User: The target is UPF0250 protein MESMUL_06280 from Sutterellaceae, possibly just one domain of it: MASSDSEKLLKFPSLFPIKVVGVAREGFTSEIHACVLDLVPDFDPESLENRLSSKGNYQSVTVRVIAQSQEHLDQIYLALNKIDGVKFIL
The starting binder is a nanobody: QVQLQESGGGSVQPGGSLTLSCAASGYTSSIITMGWFRQAPGKENEGVAAIILVARLITYADSVKGRFTISRDNAKDTVYLRMNSLKPEDTAIYYCASFTLDPSVGEQIAYWGQGTQVTVSS

Backbone model:
Amino acid sequence: MASSDSEKLLKFPSLFPIKVVGVAREGFTSEIHACVLDLVPDFDPESLENRLSSKGNYQSVTVRVIAQSQEHLDQIYLALNKIDGVKFIL
Amino acid sequence: QVQLQESGGGSVQPGGSLTLSCAASGYTSSIITMGWFRQAPGKENEGVAAIILVARLITYADSVKGRFTISRDNAKDTVYLRMNSLKPEDTAIYYCASFTLDPSVGEQIAYWGQGTQVTVSS
């Protein structure tokens, strides 16, 4: 089924949820927000979700971005991965 | 539905190596990310490594960078975690996870394996 592999890939532009997990700290969410705004000028900051882990050691920030292309999505992931304290990105 | 089966866990001395594998079955064409997570006794579940298929990126937790390598065999819908230079701190149950996208709500939906134990003791 030749179309099944293309159906795994996003159709751009596309709304894509990125979850950034890091050590809980002051400023973590604002640094993620600033990073996303640099790459996604139309990012809606009210769509940003921030959650603490059950023991409070980790913080999860979800950003929902409208990615314009595969290269755009790749750039967003790479930039987020460079933020201090990021432990994991999905 | 996606089903995941982990294997390859075991006991090893510090400095040793293990390779975990995770075979996916079911609706595997819908998977956008596969990865490994771990939970040590008394600790929270934490991400270890992931292959983000849609972004063509691999991510690692800082604590495993340079020691662990995740890879994927597309023909077998299988991901591997090669773990080198193992430390007692790596002792945990390791879980394979796969993620599908629900674009109507902008969420990733997780499917989990049952876990495989890795023990590193001197």
Where do they meet?

Expert: The target's site includes strand residues Phe16, Pro17, Arg64, Phe88 and Leu90, and a helix running from Gln70 to Asn81. Numbering is sequential along each chain, without an antibody scheme. All structures and binding changes here come from a prediction model's assessment of each variant, and none is measured.

User: Binder Val54 in CDR2 rests on target Phe16 and Leu73, while Glu107 in CDR3 forms a salt bridge with target Arg64. True or false: Val54Asn with Glu107Arg would outperform the starting design.

Expert: False, it is predicted to underperform, and the model cannot place it reliably. A polar group against hydrophobic residues, or an arginine facing another, could be responsible. The start remains the working design.

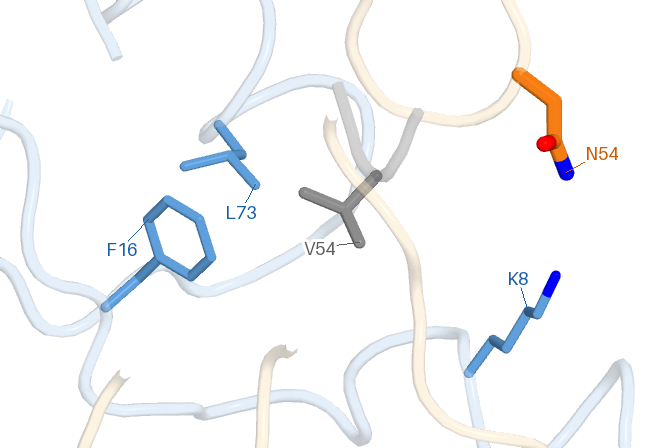
Val54Asn near target Phe16 and Leu73, with the old side chain gray, the new one orange and target residues blue. These views use one predicted model apiece and draw its polar contacts as dashes; the text goes by what most predictions agree on, which may be fewer bonds.

User: Is the binder improved by Val54Tyr, Val105Gln and Gln108Met? Val105 grazes target Arg64, and Gln108 hydrogen-bonds to the backbone of target Pro17.

Expert: It appears not; predicted binding hardly changes, so none is kept. Tyr54 trades target Leu73 for Leu10, Gln105 brushes target Leu15, and Met108 loses the hydrogen bond, which may be dispensable.

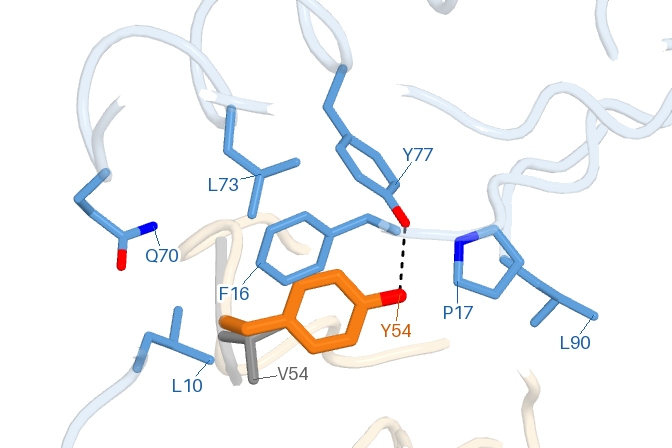
Val54Tyr among target Leu10, Phe16 and Leu73.

User: Binder Ile31 skims target Lys8, and Arg56 pairs with target Asp74. Could Ile31Leu and Arg56Tyr give a tighter hold?

Expert: No, the modelled hold stays similar. Leu31 remains peripheral, and Tyr56 retains contact with target Gln70 without the salt bridge, suggesting that bridge adds little.

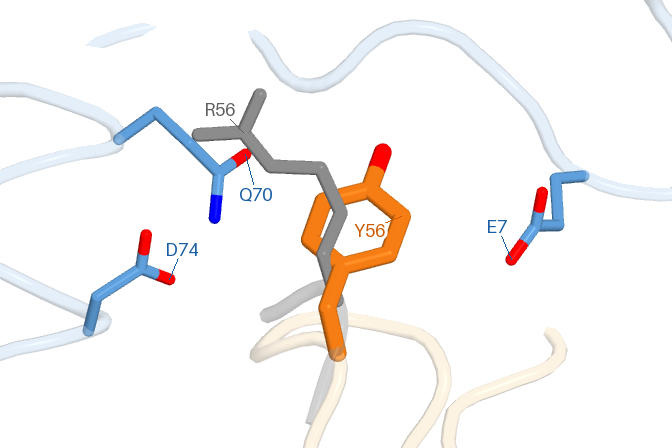
Arg56Tyr beside target Gln70 and Asp74.

User: Binder Ile32 and Val54 both touch target Phe16. True or false: Ile32Val with Val54Glu would outperform the working design.

Expert: True, in the prediction, and this becomes the working design. Both residues make only glancing contacts, but the pose shifts. Binder Ser30 hydrogen-bonds to target Leu9's backbone, and binder Leu53 settles against target Leu73 and Tyr77, which may explain the gain.

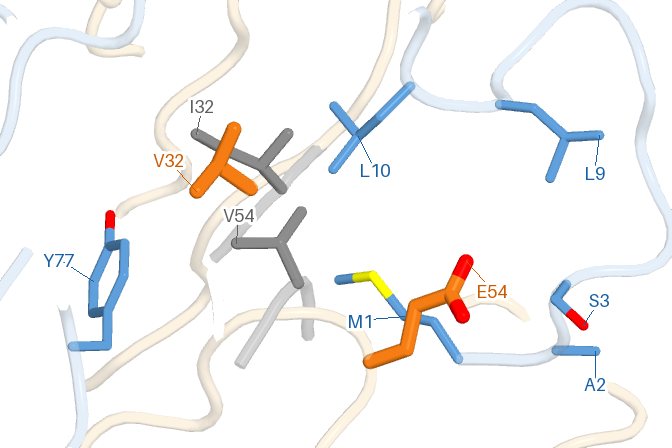
Val54Glu and Ile32Val near target Leu9, Leu10 and Tyr77.

User: Binder Ile52 lies against target Tyr77 and Ile89, Glu54 grazes target Leu9, and Gln108 bonds to the target backbone at Pro17 and Leu90. Do Ile52Asn, Glu54Val and Gln108Arg improve the binder?

Expert: It appears not; predicted binding worsens sharply, with no dependable pose. Putting polar asparagine into a hydrophobic contact is one plausible cause.

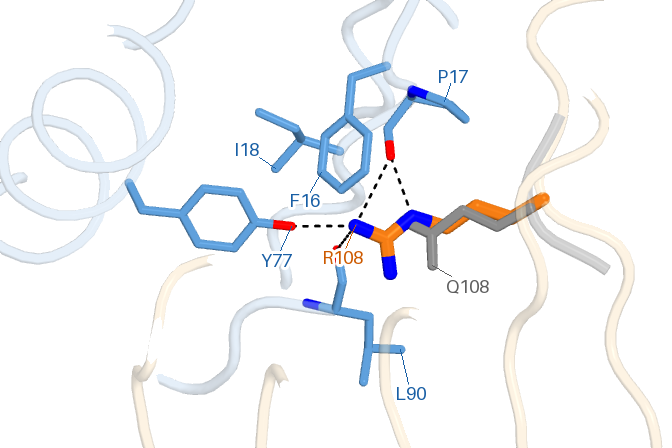
Gln108Arg near target Pro17 and Leu90.

User: Binder Thr28 and Ser29 brush target Glu7 and Lys8, and Leu101 sits on target Phe16 and Pro17. Could Thr28Ile, Ser29Gln and Leu101Phe tighten the hold?

Expert: No, a much looser hold is predicted, and the placement is uncertain. Position 101 had the most contact to lose, so its larger ring may fit poorly.

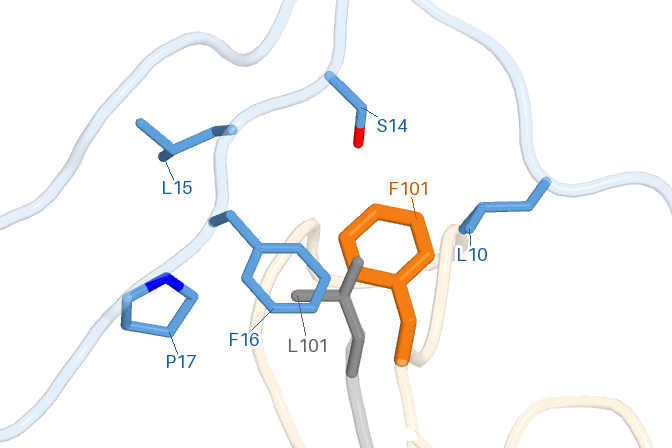
Leu101Phe near target Phe16 and Pro17.

User: Binder Ala50 and Thr59 touch target Phe88, while Glu107 now only skims target Pro17 and Arg64. True or false: Ala50Pro, Thr59Leu and Glu107Asp would beat the working design.

Expert: False, the variant is predicted to fall far short, without a credible pose. Proline lacks a backbone NH and might disturb the binder's strand facing target Phe88.

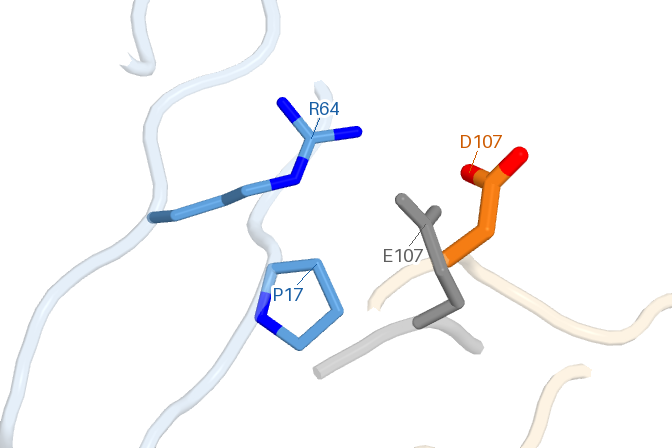
Glu107Asp near target Pro17 and Arg64.

User: Binder Leu53 contacts target Leu73 and Tyr77, Glu54 grazes target Leu9, and Leu57 touches target Tyr77. Is the binder improved by Leu53Phe, Glu54Val and Leu57Phe?

Expert: It appears so; predicted binding strengthens, and all three enter the working design. Phe57 spans target Tyr77, Leu78, Asn81 and Ile89, while Val54 nestles against target Leu10, Phe16 and Leu73. Phe53 has no consistent contact. Broader hydrophobic burial probably helps, though the mutations' shares cannot be separated.

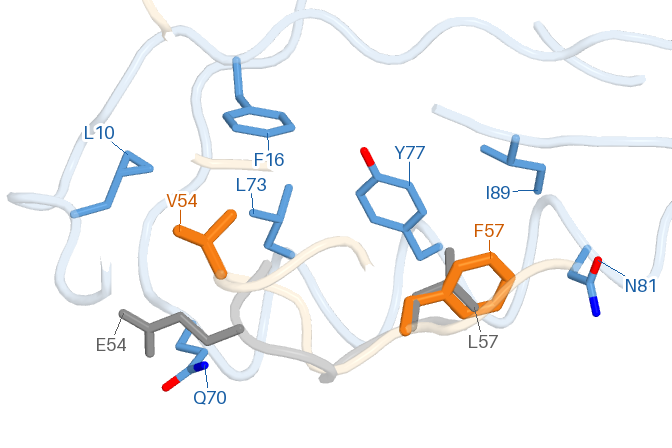
Glu54Val and Leu57Phe near target Phe16, Leu73, Tyr77 and Ile89.

User: Could Phe57Ser, replacing that ring, and Val105Ile, at a residue skimming target Leu15 and Arg64, give a tighter hold?

Expert: No, the computed hold is looser. Ser57 only brushes target Tyr77 and Asn81, and Ile105 stays marginal. Serine is probably too small and polar to cover that patch.

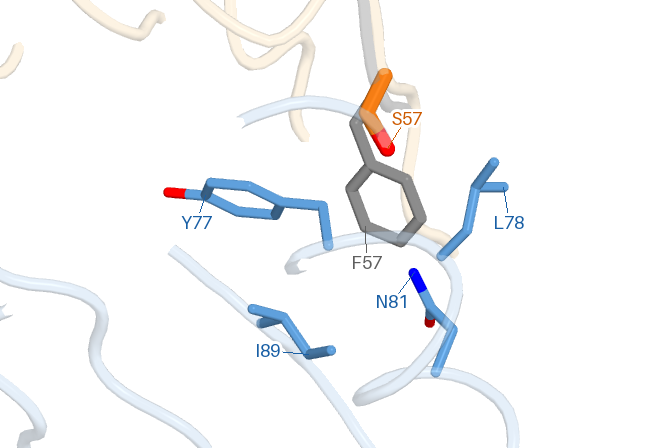
Phe57Ser facing target Tyr77, Leu78, Asn81 and Ile89.

User: Binder Ser30 now lacks a regular partner, Phe57 covers that patch, and Phe99 touches target Leu90. True or false: Ser30Ala, Phe57Met and Phe99Met would outperform the working design.

Expert: False, predicted binding is far weaker, and no pose is trustworthy. Methionine is hydrophobic but flexible, so a flat, rigid ring may matter at one or both positions.

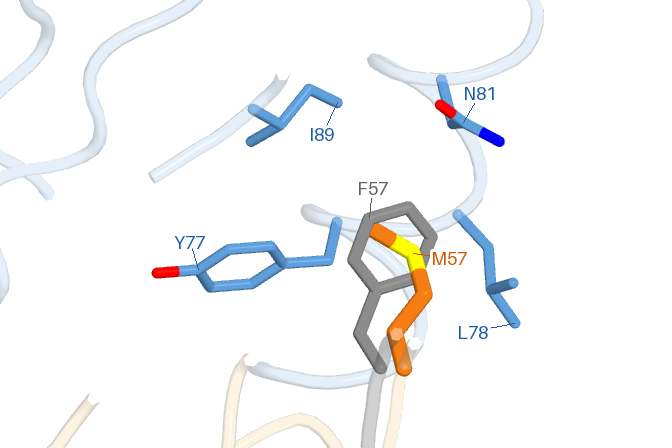
Phe57Met near target Tyr77, Leu78 and Ile89.

User: Binder Leu101 touches target Phe16 and Pro17, and Gln108 bonds to target Pro17's backbone. Do Leu101Trp and Gln108Asn improve things?

Expert: It appears not; modelled binding worsens. Trp101 exchanges target Phe16 for Leu15, the shorter Asn108 loses the hydrogen bond, and binder Phe57 leaves target Ile89. Tryptophan may be too bulky here.

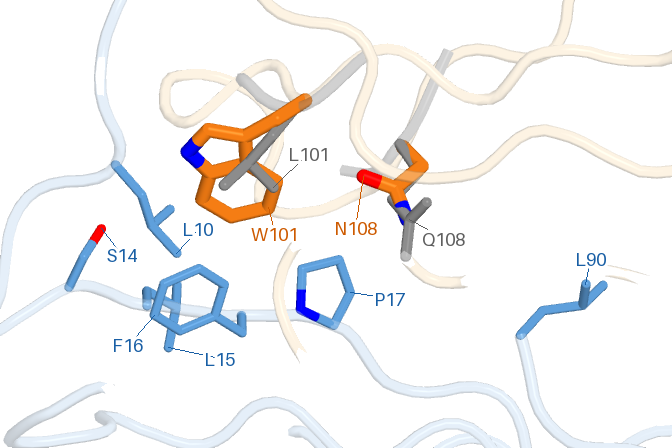
Leu101Trp and Gln108Asn around target Leu15, Phe16 and Pro17.

User: Binder Ser29 skims target Asp5 and Lys8, and Ile52 contacts target Tyr77 and Leu90. Could Ser29Thr and Ile52Pro, together with Leu101Arg, tighten the hold?

Expert: No, a far looser hold is expected. Thr29 has no stable partner, and Pro52 loses target Leu90. Arg101 hydrogen-bonds to target Ser14 and Leu15 but leaves Phe16, while binder Phe37 releases target Phe88 and Leu90. The new bonds apparently cannot replace that packing.

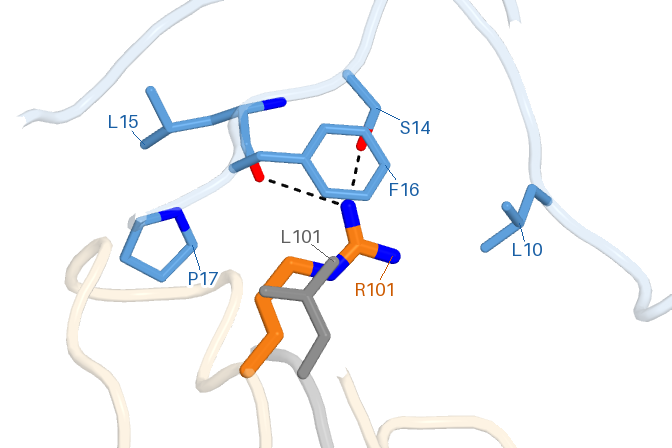
Leu101Arg near target Ser14, Leu15 and Phe16.

User: Binder Ile52 and Phe99 share target Leu90. True or false: Ile52Leu with Phe99Tyr would outperform the working design.

Expert: False, it is predicted to underperform badly. Both keep their partners, and Leu52 adds target Ile89, although binder Ala55 and Phe57 lose target Leu73 and Tyr77, respectively. The contacts don't fully explain so large a drop.

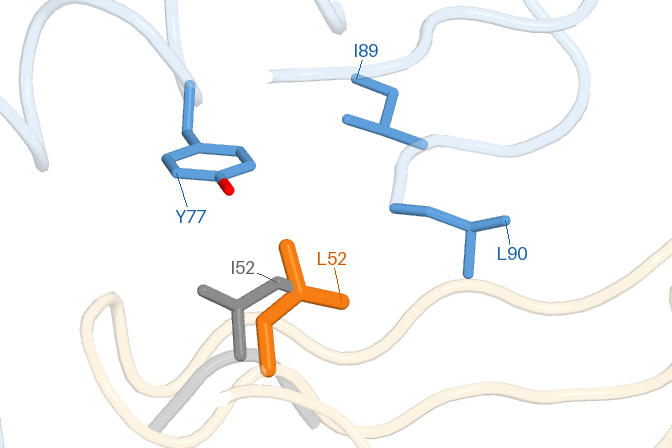
Ile52Leu among target Tyr77, Ile89 and Leu90.

User: Binder Ile31 and Phe53 lack consistent partners, and Gly106's backbone bonds to target Arg64. Is the binder improved by Ile31Asn, Phe53Trp and Gly106Ala?

Expert: It appears not; predicted binding weakens. Asn31 and Trp53 just graze the target, while Ala106 keeps the bond and adds packing against target Leu15 and Arg64. Binder Val32 loses target Phe16, which might outweigh that.

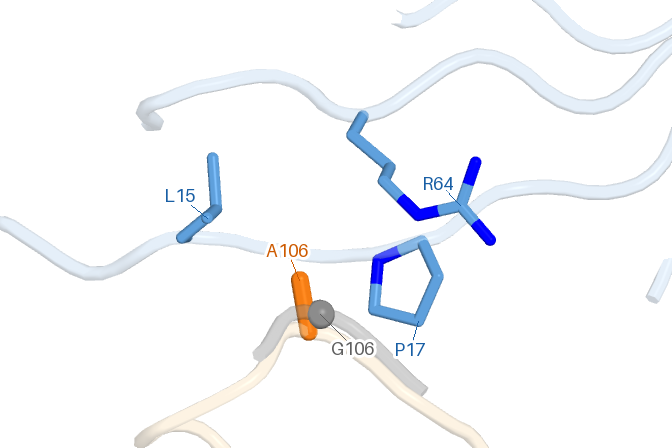
Gly106Ala beside target Leu15 and Arg64.

User: Binder Val54 lies against target Leu10, Phe16 and Leu73, and Gln108 against target Pro17. Could Val54Trp and Gln108Tyr give a tighter hold?

Expert: No, the model gives a looser one. Trp54 loses target Leu10 but reaches Pro17 and Tyr77, and Tyr108 adds target Lys19. Binder Val32 again leaves target Phe16, so the added bulk may displace useful packing.

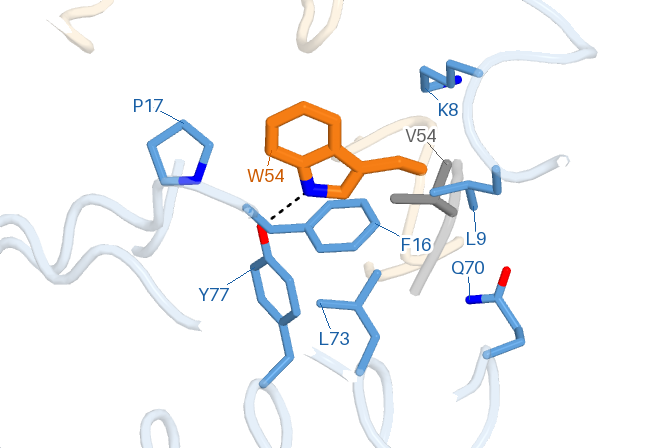
Val54Trp among target Phe16, Pro17, Leu73 and Tyr77.

User: Binder Leu101 and Gly106 meet target Phe16, Pro17 and Arg64 between them. True or false: Leu101Val with Gly106Asn would beat the working design.

Expert: False, the two are predicted to tie, so neither mutation stays. Val101 preserves leucine's contacts, suggesting a compact aliphatic group suffices. Asn106 keeps the backbone bond and adds packing around target Leu15, without evident benefit.

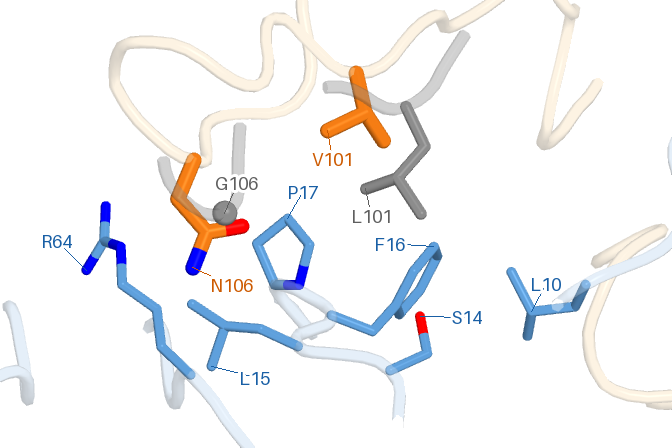
Gly106Asn and Leu101Val near target Leu15, Phe16, Pro17 and Arg64.

User: Binder Ser30 has no regular contact, and Arg56 bridges to target Asp74. Do Ser30Gln and Arg56Ile improve the binder?

Expert: It appears not; computed binding is about the same. Gln30 skims target Leu9, and Ile56 still touches target Gln70. The salt bridge again seems expendable.

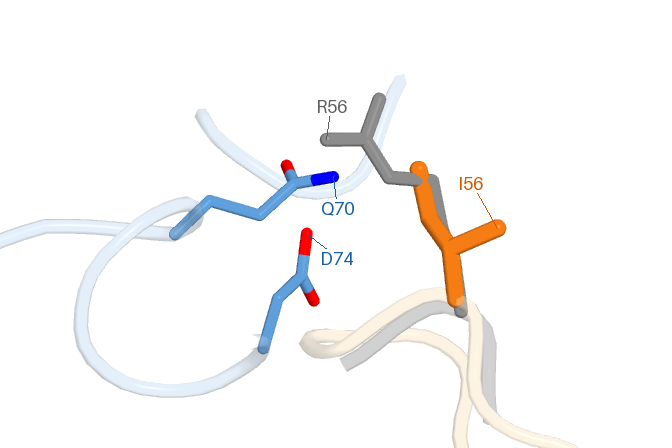
Arg56Ile beside target Gln70 and Asp74.

User: Binder Val32 touches target Phe16, Ala55 sits against target Leu73 and Tyr77, and Gly106 bonds to target Arg64. Could Val32Tyr, Ala55Phe and Gly106Met tighten the hold?

Expert: No, the predicted hold is much looser. The new rings gain no partners, Met106 touches target Leu15 but loses the bond, and binder Phe57 lets go of target Asn81 and Ile89. Crowding is a plausible reason.

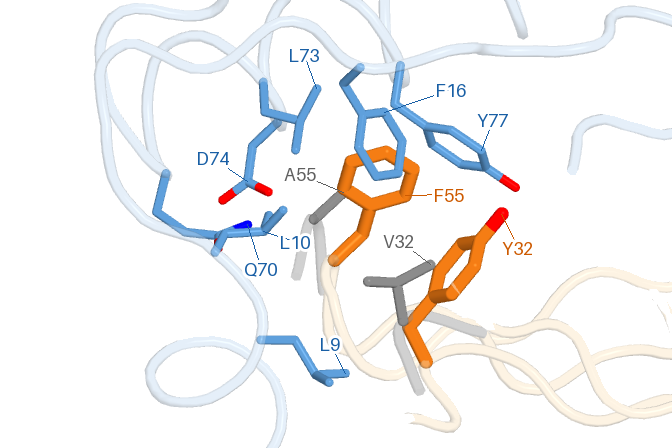
Ala55Phe and Val32Tyr near target Phe16, Leu73 and Tyr77.

User: Binder Thr33 grazes target Leu90, and Glu107 pairs with target Arg64. True or false: Thr33Ile with Glu107Gly would outperform the working design.

Expert: True, it is predicted to, and both are kept. Ile33 settles against target Leu90, while Gly107 gives up the salt bridge and only brushes target Pro17. Replacing a hydroxyl with hydrocarbon probably suits the leucine, though glycine's flexibility could also contribute.

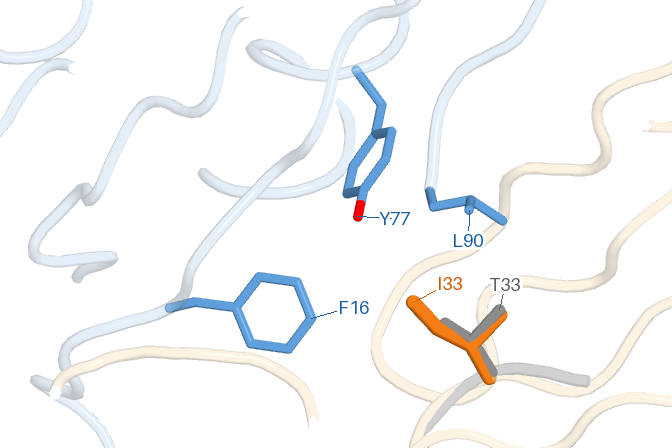
Thr33Ile near target Phe16, Tyr77 and Leu90.

User: Which design comes out best?

Expert: That one, carrying Ile32Val, Thr33Ile, Leu53Phe, Leu57Phe and Glu107Gly. It is predicted to bind far better than the start, with moderate confidence in its interface. Its sequence is: QVQLQESGGGSVQPGGSLTLSCAASGYTSSIVIMGWFRQAPGKENEGVAAIIFVARFITYADSVKGRFTISRDNAKDTVYLRMNSLKPEDTAIYYCASFTLDPSVGGQIAYWGQGTQVTVSS

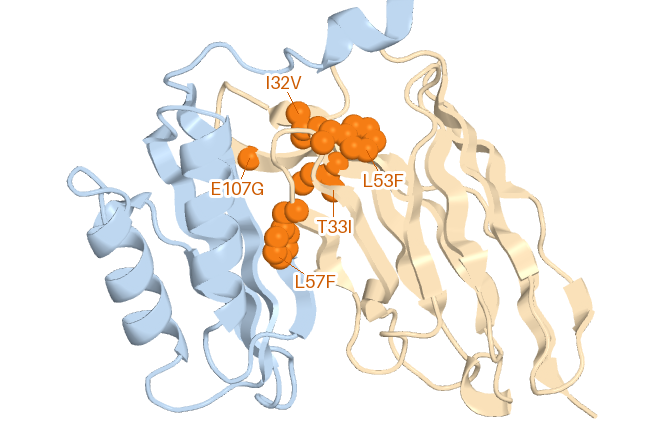
The whole final complex, with the target pale blue, the binder pale orange and side chains differing from the start as orange spheres.

User: What does this target want from a binder?

Expert: The predictions favor well-fitted hydrophobic packing, although mutations came in groups, so each position's preference is an inference. They favor phenylalanine at binder position 57, across target Tyr77, Leu78, Asn81 and Ile89. Around target Leu90 they favor binder Ile33, Ile52 and Phe99, with framework Phe37 also covering target Phe88. Near target Phe16 and Leu73, compact binder residues fit: Val32, Val54, Ala55, and leucine or valine at 101.

The salt bridges from binder positions 56 and 107 seem optional. The predictions argue against replacing binder Ile52 or Phe99, even conservatively, swapping out the ring at 57, or putting large side chains at 55 or 101.